Side-chain changes in a minibinder for the nitrite reductase small subunit

The target is the small subunit of nitrite reductase (NADH): MVQAVSTPQQTAVQDWVDVCALADIFPNTGVCALVQDKQVAIYRVQIDDQDQVYALDNFDPFSQANVLSRGILGDRQGVLKVASPIYKQNFSLETGQCLDNDEVSVPTYAIQVVEGRVQVSIA

The starting binder is: DKFTKLDKELWSRLEDIAEELEDLYYNGATYKDLYKIFQKLLKVAKKLDENPDVHDEVFELYFEVADMAAKVTKKNKIKPSVSFGYGQ

Modelled complex:
């Protein structure tokens, strides 16, 4: 569905914040960046030499701590996710949905790579 | 709560990585050095993800070593981050 590809994305007007080079993030790791007063967990996932980037809020609602960027990346039946360091709850990288509790999710943020630069939009 | 064979293996790998990181901290690290460290940490992380029954102390050591790797990375200006907003 064409609208599904384009609808969640904000247009690129001044909402995009330049964060770092993609090369600054080791493949299959996460980092934390402060973006307009939000701690954003940014993950670089490399599959078959192709990079995918994801952005979640860094706050883990189970532990009440800003730690998600430090979590363990993996997948659960093909769903890319991060396990929080504290209680090991798993959050989908794409949606922020907790895979262990369907009533809990964390915010996701729009993220893109343009000319090798990672950019995040809070809005 | 006794260490299994897998617990001991992962613990030993993490201790070896920590020793490498200590050396890199004092002697300096290149991007290639840290890339290899993170690859070793990713192999441990994969085992931890596949084996949630691994003893919690092994998970704690993993996160300590991962944090040490991040500190060595930052010390050698091999960052991913801190490019924007506030110097963490």
């Amino acid at each position: 569905m064409v609208q599904a590809v384009s609808t969640p994305q904000q247009t690129a007007v001044q909402d995009w914040v330049d964060v770092c080079a993609l090369a600054d993030i080791f493949p299959n790791t996460g980092v934390c960046a402060l973006v307009q007063d939000k701690q954003v967990a940014i993950y670089r996932v490399q599959i078959d030499d192709q990079d995918q980037v994801y952005a979640l809020d860094n706050f883990d609602p189970f532990s009440q701590a800003n730690v998600l960027s430090r979590g363990i990346l993996g997948d659960r039946q093909g769903v890319l996710k991060v396990a929080s360091p504290i209680y090991k709850q798993n959050f989908s990288l794409e949606t922020g949905q907790c895979l262990d509790n369907d009533e809990v999710s964390v915010p996701t943020y729009a993220i893109q790579v343009v000319e090798g630069r990672v950019q995040v939009s809070i809005a | 709560d006794k260490f299994t064979k897998l617990d001991k293996e992962l613990w030993s790998r993490l201790e070896d990585i920590a020793e490498e990181l200590e050396d890199l901290y004092y002697n300096g690290a290149t991007y290639k050095d840290l890339y290899k460290i993170f690859q070793k940490l990713l192999k441990v992380a994969k085992k931890l993800d596949e084996n949630p029954d691994v003893h919690d102390e092994v998970f704690e050591l993993y996160f300590e070593v991962a944090d040490m790797a991040a500190k060595v990375t930052k010390k050698n200006k091999i960052k991913p981050s801190v490019s924007f907003g506030y110097g963490q």

Every structure and outcome described here comes from computed predictions, not from measurements.

With proline in place of Ala45, the binder is predicted to underperform the starting design by a wide margin. Ala45 sits in the binder's second helix and only grazes the target's Ile72. Proline lacks the backbone NH that a helix needs, so it probably distorts this stretch, and the variant cannot be placed reliably on the target. The start remains the working design.

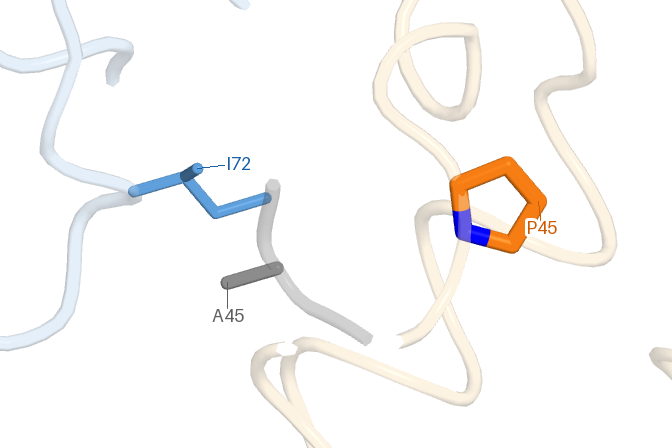
Proline in place of Ala45, laid onto the earlier pose near target Ile72, with the old side chain gray, the new one orange and the target blue. Here and below, any dashes link polar atoms that lie close in one sampled model; a bond that most other predictions lack is treated as absent in the text.

Modelled binding with methionine in place of Leu34 is on par with that of the working design. Either side chain at this second-helix position rests against the target's Phe26, although the binder shifts with methionine. One medium-sized hydrophobic residue seems able to stand in for another. Leu34 stays.

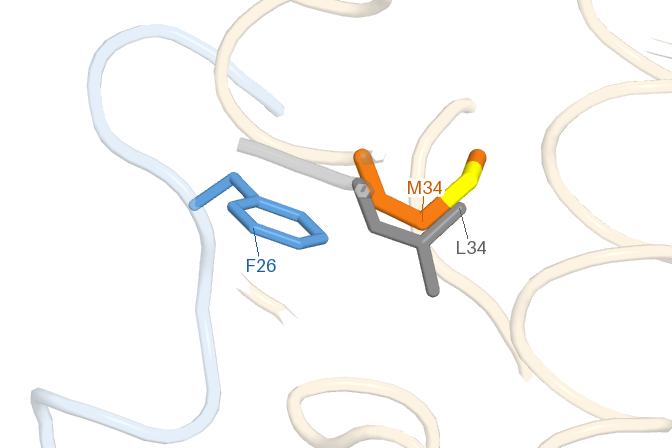
Methionine in place of Leu34, with target Phe26.

Predicted affinity for the design with tyrosine in place of Phe84 goes up. In the binder's C-terminal loop, phenylalanine makes no lasting contact. Tyrosine hydrogen bonds to the target's backbone at Asp24 and Phe26 and lies against Phe26 and Val31, while the binder's Ser83 gains a backbone-to-backbone hydrogen bond with target Cys32. The added hydroxyl probably anchors the ring and settles the loop around it. This becomes the working design.

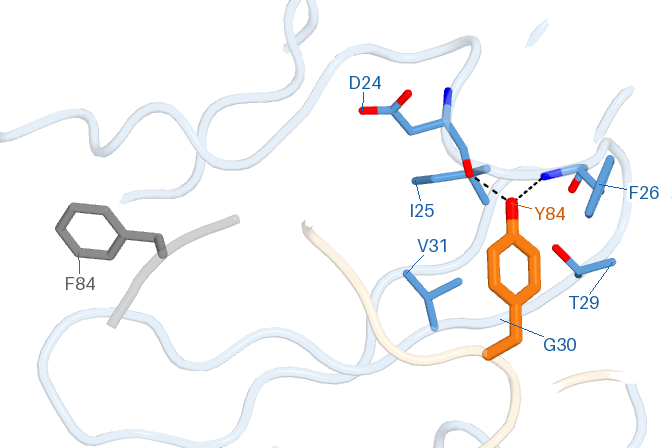
Tyrosine in place of Phe84, with the old binder laid onto the new pose by target Asp24, Phe26 and Val31.

Next is isoleucine in place of Ser83, and computed affinity worsens. Where serine pairs its backbone with target Cys32, isoleucine leans on the target's Cys20 and Ala33. Its loop neighbours suffer: Val82 leaves target Cys20 and Val31, and Tyr84 loses its hydrogen bond to target Phe26. The bulkier residue appears to displace more than it contributes, and Ser83 is kept.

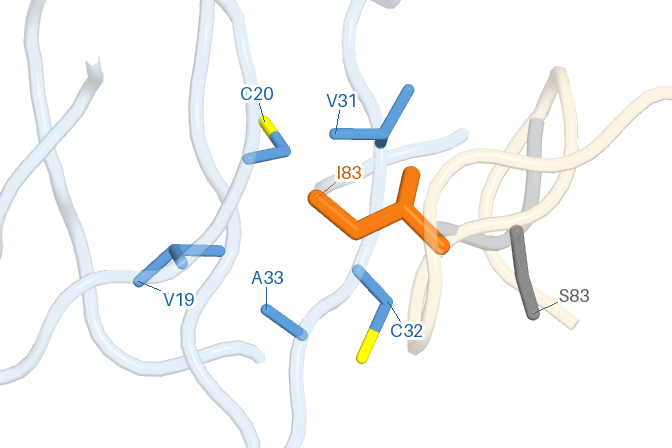
Isoleucine in place of Ser83, with target Cys20, Cys32 and Ala33.

If we introduce valine in place of Phe63, we can expect looser binding. From the binder's third helix, phenylalanine spans the target's Ile72 and Pro85. Valine keeps Pro85 and meets Arg70 but gives up Ile72, probably for lack of reach. The binder shifts, and its Tyr35, Val82 and Ser83 lose their respective contacts with target Pro27, Val31 and Cys32. Phe63 stays.

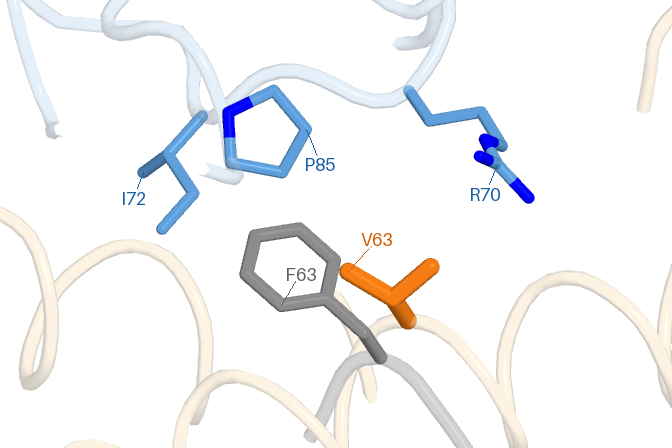
Valine in place of Phe63, with target Arg70, Ile72 and Pro85.

With lysine in place of Tyr84, the binder is predicted to fall short of the working design. Lysine finds no stable partner, so tyrosine's hydrogen bonds and ring packing disappear. The pose moves, and the binder's Val82 and Ser83 lose their contacts too. This supports the idea that Tyr84, which is retained, holds the surrounding loop in position.

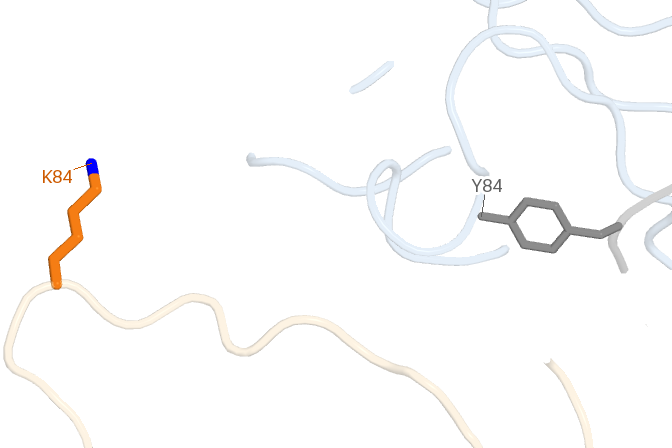
Lysine in place of Tyr84, with the old binder laid onto the new pose.

Computed binding with tyrosine in place of Asp49 is far worse than that of the working design. Asp49, in the second helix, forms a salt bridge with the target's Lys81, whereas the variant has no convincing bound arrangement. Tyrosine both removes the charge and adds a large ring, and either could be responsible. Asp49 stays.

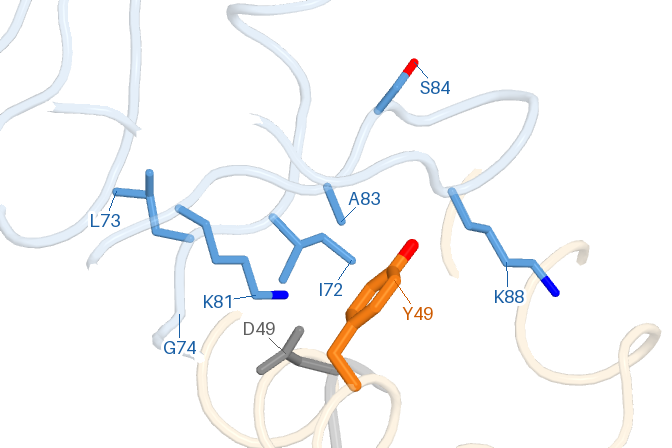
Tyrosine in place of Asp49, with target Ile72, Gly74, Lys81 and Lys88.

Predicted affinity with threonine in place of Ser81 goes down. In the working design, this loop serine hydrogen bonds to the target's Asp24, while threonine merely brushes target Cys32 and Ala33. Both carry a hydroxyl, so threonine's extra methyl may favor a loop shape that turns it away from Asp24. The change is dropped.

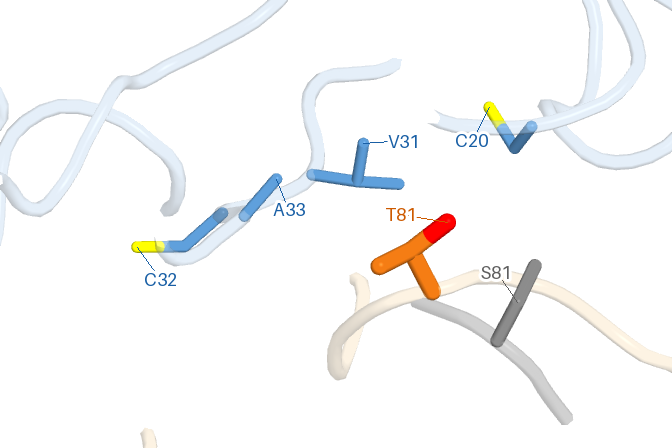
Threonine in place of Ser81, with the old binder laid onto the new pose by target Cys32 and Ala33.

Next is lysine in place of Phe59, and modelled affinity worsens sharply. This third-helix phenylalanine lies against the target's Ile72 and Lys88, and without it no dependable complex emerges. Lysine likely does double harm, taking hydrophobic cover from Ile72 and bringing a positive charge near Lys88. Phe59 is kept.

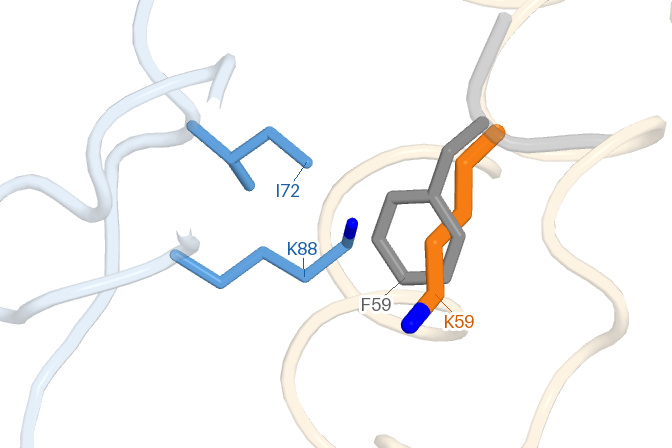
Lysine in place of Phe59, with target Ile72 and Lys88.

If we put methionine in place of Tyr84, the prediction is looser binding. Methionine only skims the target's Thr29, Gly30 and Arg70, and the binder's Tyr62 loses its contact with target Ile72. Phenylalanine, lysine and methionine all trail tyrosine here, which suggests that the site rewards a ring and a hydroxyl together. Tyr84 stays.

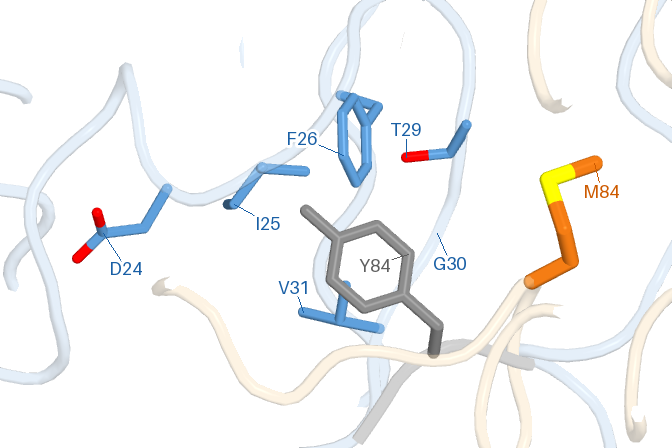
Methionine in place of Tyr84, with target Asp24, Phe26, Thr29 and Gly30.

With proline in place of Tyr86, the binder is expected to underperform the working design. This loop tyrosine touches the target's Ser69 and Arg70 only lightly, and proline makes no consistent contact. So small a difference hardly explains the result, though proline may restrict the shapes the loop can take. Tyr86 remains.

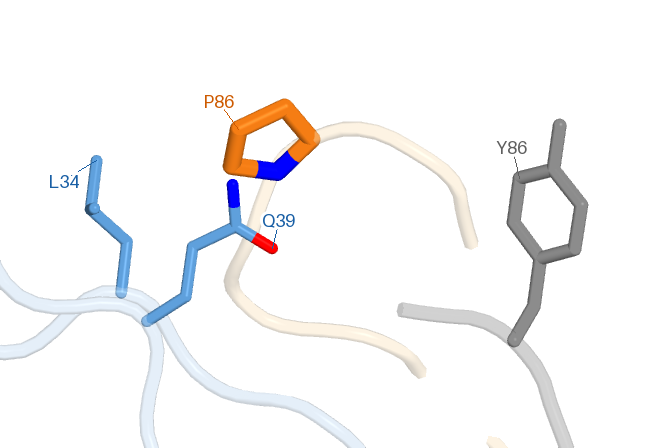
Proline in place of Tyr86, with the old binder laid onto the new pose by target Leu34 and Gln39.

Modelled binding with asparagine in place of Leu42 is better than that of the working design. Leucine, in the second helix, rests on the target's Asn28. Asparagine preserves that contact and adds a hydrogen bond to the backbone of target Pro27, while the binder's Tyr31 gains one to the backbone of target Ala23. An amide seems to suit this polar spot better than a hydrocarbon of similar size. The working design now carries Asn42 and Tyr84.

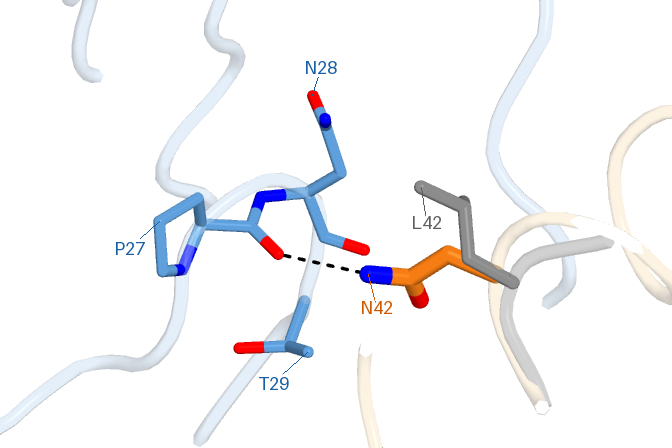
Asparagine in place of Leu42, with target Pro27, Asn28 and Thr29.

Predicted affinity with asparagine in place of Asp49 goes down steeply. The salt bridge to target Lys81 becomes a hydrogen bond, and the binder's Tyr84 loses the contacts it now has with target Thr29. Asp49 lies near the target's negative Asp75, but any relief from neutralizing it does not compensate. Since asparagine nearly preserves the shape, missing charge is a likely explanation for both this result and the tyrosine one. Asp49 stays.

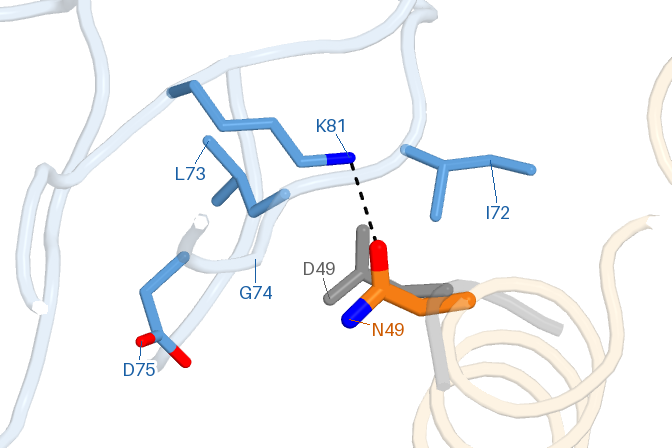
Asparagine in place of Asp49, with target Gly74, Asp75 and Lys81.

Next is methionine in place of Tyr35, and computed affinity is maintained. Both residues reach from the second helix to the target's Phe26 and Pro27, so nonpolar contact may be enough here. The binder's Tyr84 loses its contacts with target Phe26 and its hydrogen bond to Thr29, a reminder that lost contacts do not always alter the outcome. The working design keeps Tyr35.

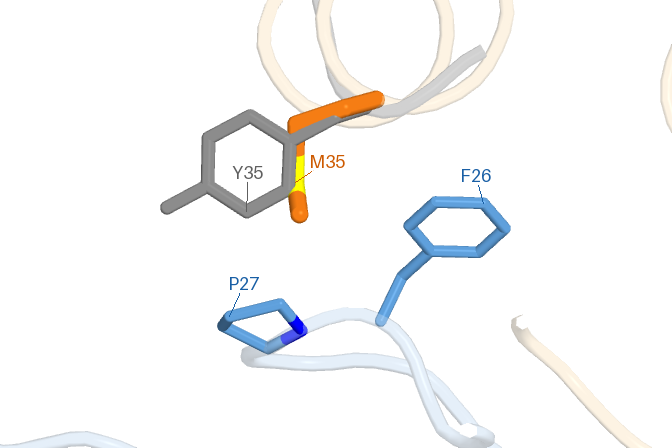
Methionine in place of Tyr35, with target Phe26 and Pro27.

If we introduce asparagine in place of Leu48, we can expect much looser binding. This second-helix leucine presses on the target's Ile72, and the variant finds no well-defined position on the target. The same swap helps at binder position 42, where a backbone partner is available. Against a hydrocarbon side chain, the amide probably gives up water with no hydrogen bond in return. Leu48 stays.

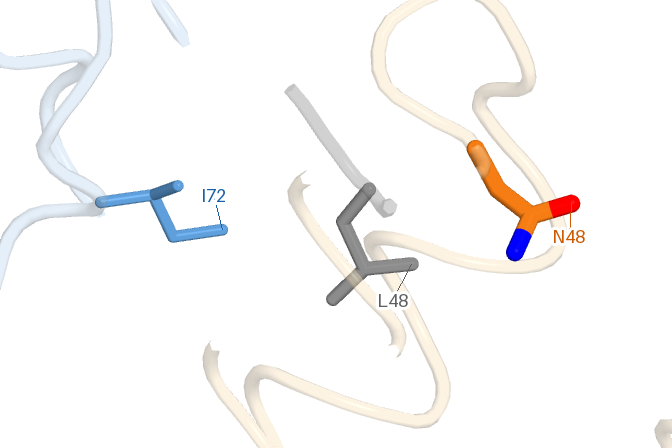
Asparagine in place of Leu48, laid onto the earlier pose near target Ile72.

With leucine in place of Tyr31, the binder is predicted to fall far behind the working design. From the second helix, Tyr31 lies against the target's Phe26 and hydrogen bonds to the backbone of Ala23. Leucine yields no trustworthy pose. It lacks both the ring and the hydroxyl, so their contributions cannot be separated. Tyr31 is kept.

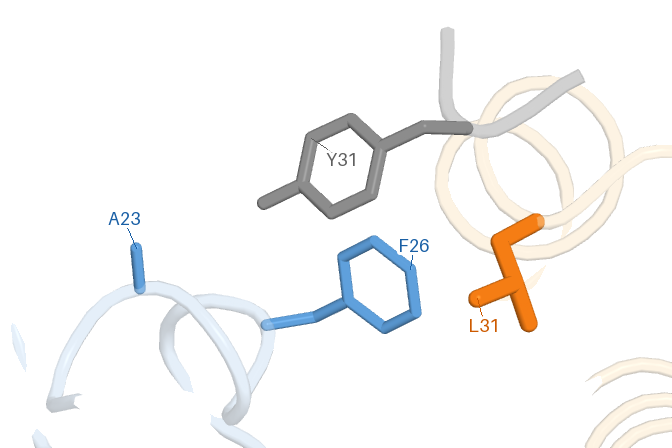
Leucine in place of Tyr31, laid onto the earlier pose near target Ala23 and Phe26.

Computed binding with leucine in place of Tyr62 is far worse than that of the working design. Leucine still reaches target Ile72 from the third helix, so the local contact does not explain the drop. Elsewhere, the binder's Leu48 leaves Ile72 and its Tyr31 loses the bond to target Ala23, while Tyr84 trades a hydrogen bond with target Thr29 for one with the Asp24 backbone. The larger ring may help position other binder residues. Tyr62 stays.

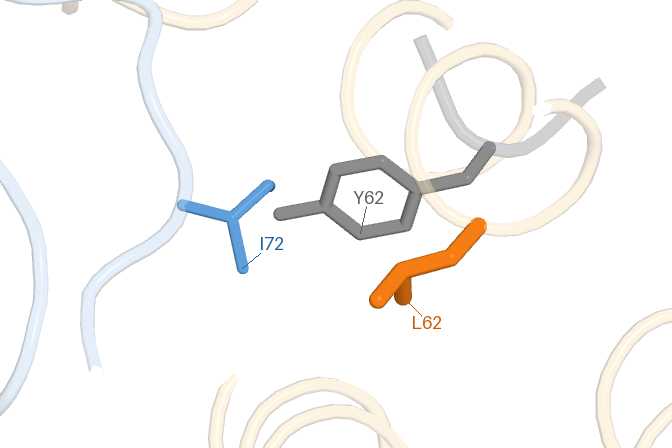
Leucine in place of Tyr62, with target Ile72.

Predicted affinity with asparagine in place of Lys79 goes up greatly. The loop lysine has no regular partner, but asparagine nestles against the target's Asp24 and hydrogen bonds to its backbone. The binder's Asn42 also gains hydrogen bonds to target Thr29 and the Asn28 backbone, and the backbone of binder Phe63 gains one to target Arg70, although Tyr84 loses its bond to Thr29. A short amide may pin the loop and seat the whole binder better, even beside an acid that might seem to call for lysine. Asn79 joins the working design.

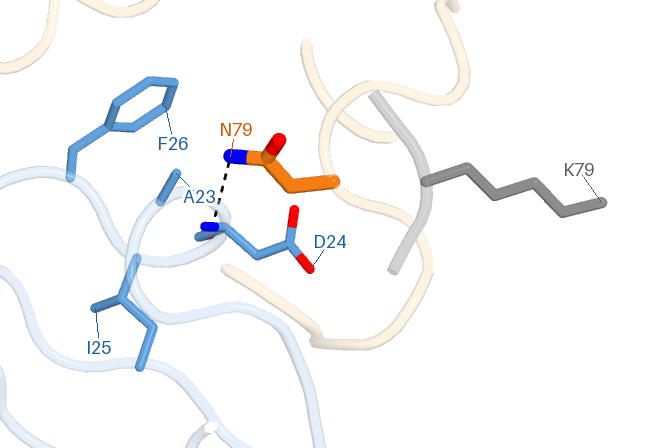
Asparagine in place of Lys79, with target Ala23, Asp24, Ile25 and Phe26.

Next is glutamate in place of Asp67, and modelled affinity holds steady. Either acid forms a salt bridge from the third helix to the target's Arg70, whose flexibility probably absorbs the extra length. A new hydrogen bond between the binder's Tyr84 backbone and Arg70 brings no clear benefit, so Asp67 stays.

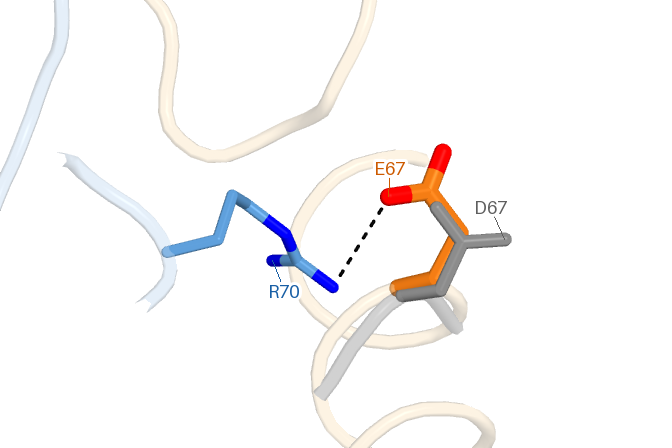
Glutamate in place of Asp67, with target Arg70.

The best design overall has asparagine in place of Leu42, asparagine in place of Lys79 and tyrosine in place of Phe84. It is predicted to bind far better than the start, with a confidently modelled interface.

Its sequence is: DKFTKLDKELWSRLEDIAEELEDLYYNGATYKDLYKIFQKLNKVAKKLDENPDVHDEVFELYFEVADMAAKVTKKNKINPSVSYGYGQ

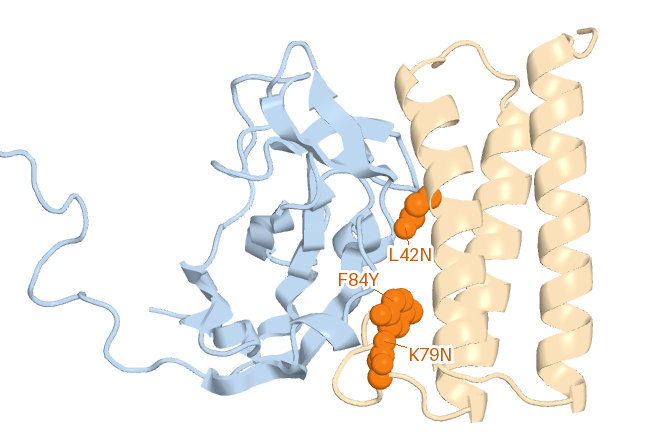
The whole final complex, with the target pale blue, the binder pale orange and the side chains that differ from the start as orange spheres.

The predictions favor a binder that covers the target's Phe26 and Ile72 with substantial hydrophobic side chains. Around Phe26 lie the binder's Tyr31, Leu34, Tyr35 and Phe38, with methionine tolerated at 34 or 35 but tyrosine much preferred to leucine at 31. Around Ile72, the favored binder residues are leucine at 48 and aromatic rings at 59, 62 and 63. Acids meet the target's positive charges: binder Asp49 pairs with Lys81, either aspartate or glutamate at 67 pairs with Arg70, and Asp56, which is never varied, pairs with Lys88.

The predictions also favor side chains that hydrogen bond to the target's backbone between Ala23 and Asn28, namely tyrosine at binder positions 31 and 84 and asparagine at 42 and 79. They disfavor proline at binder positions 45 and 86, branched replacements for the loop serines at 81 and 83, loss of the negative charge at 49, and smaller or more polar side chains facing the target's Ile72.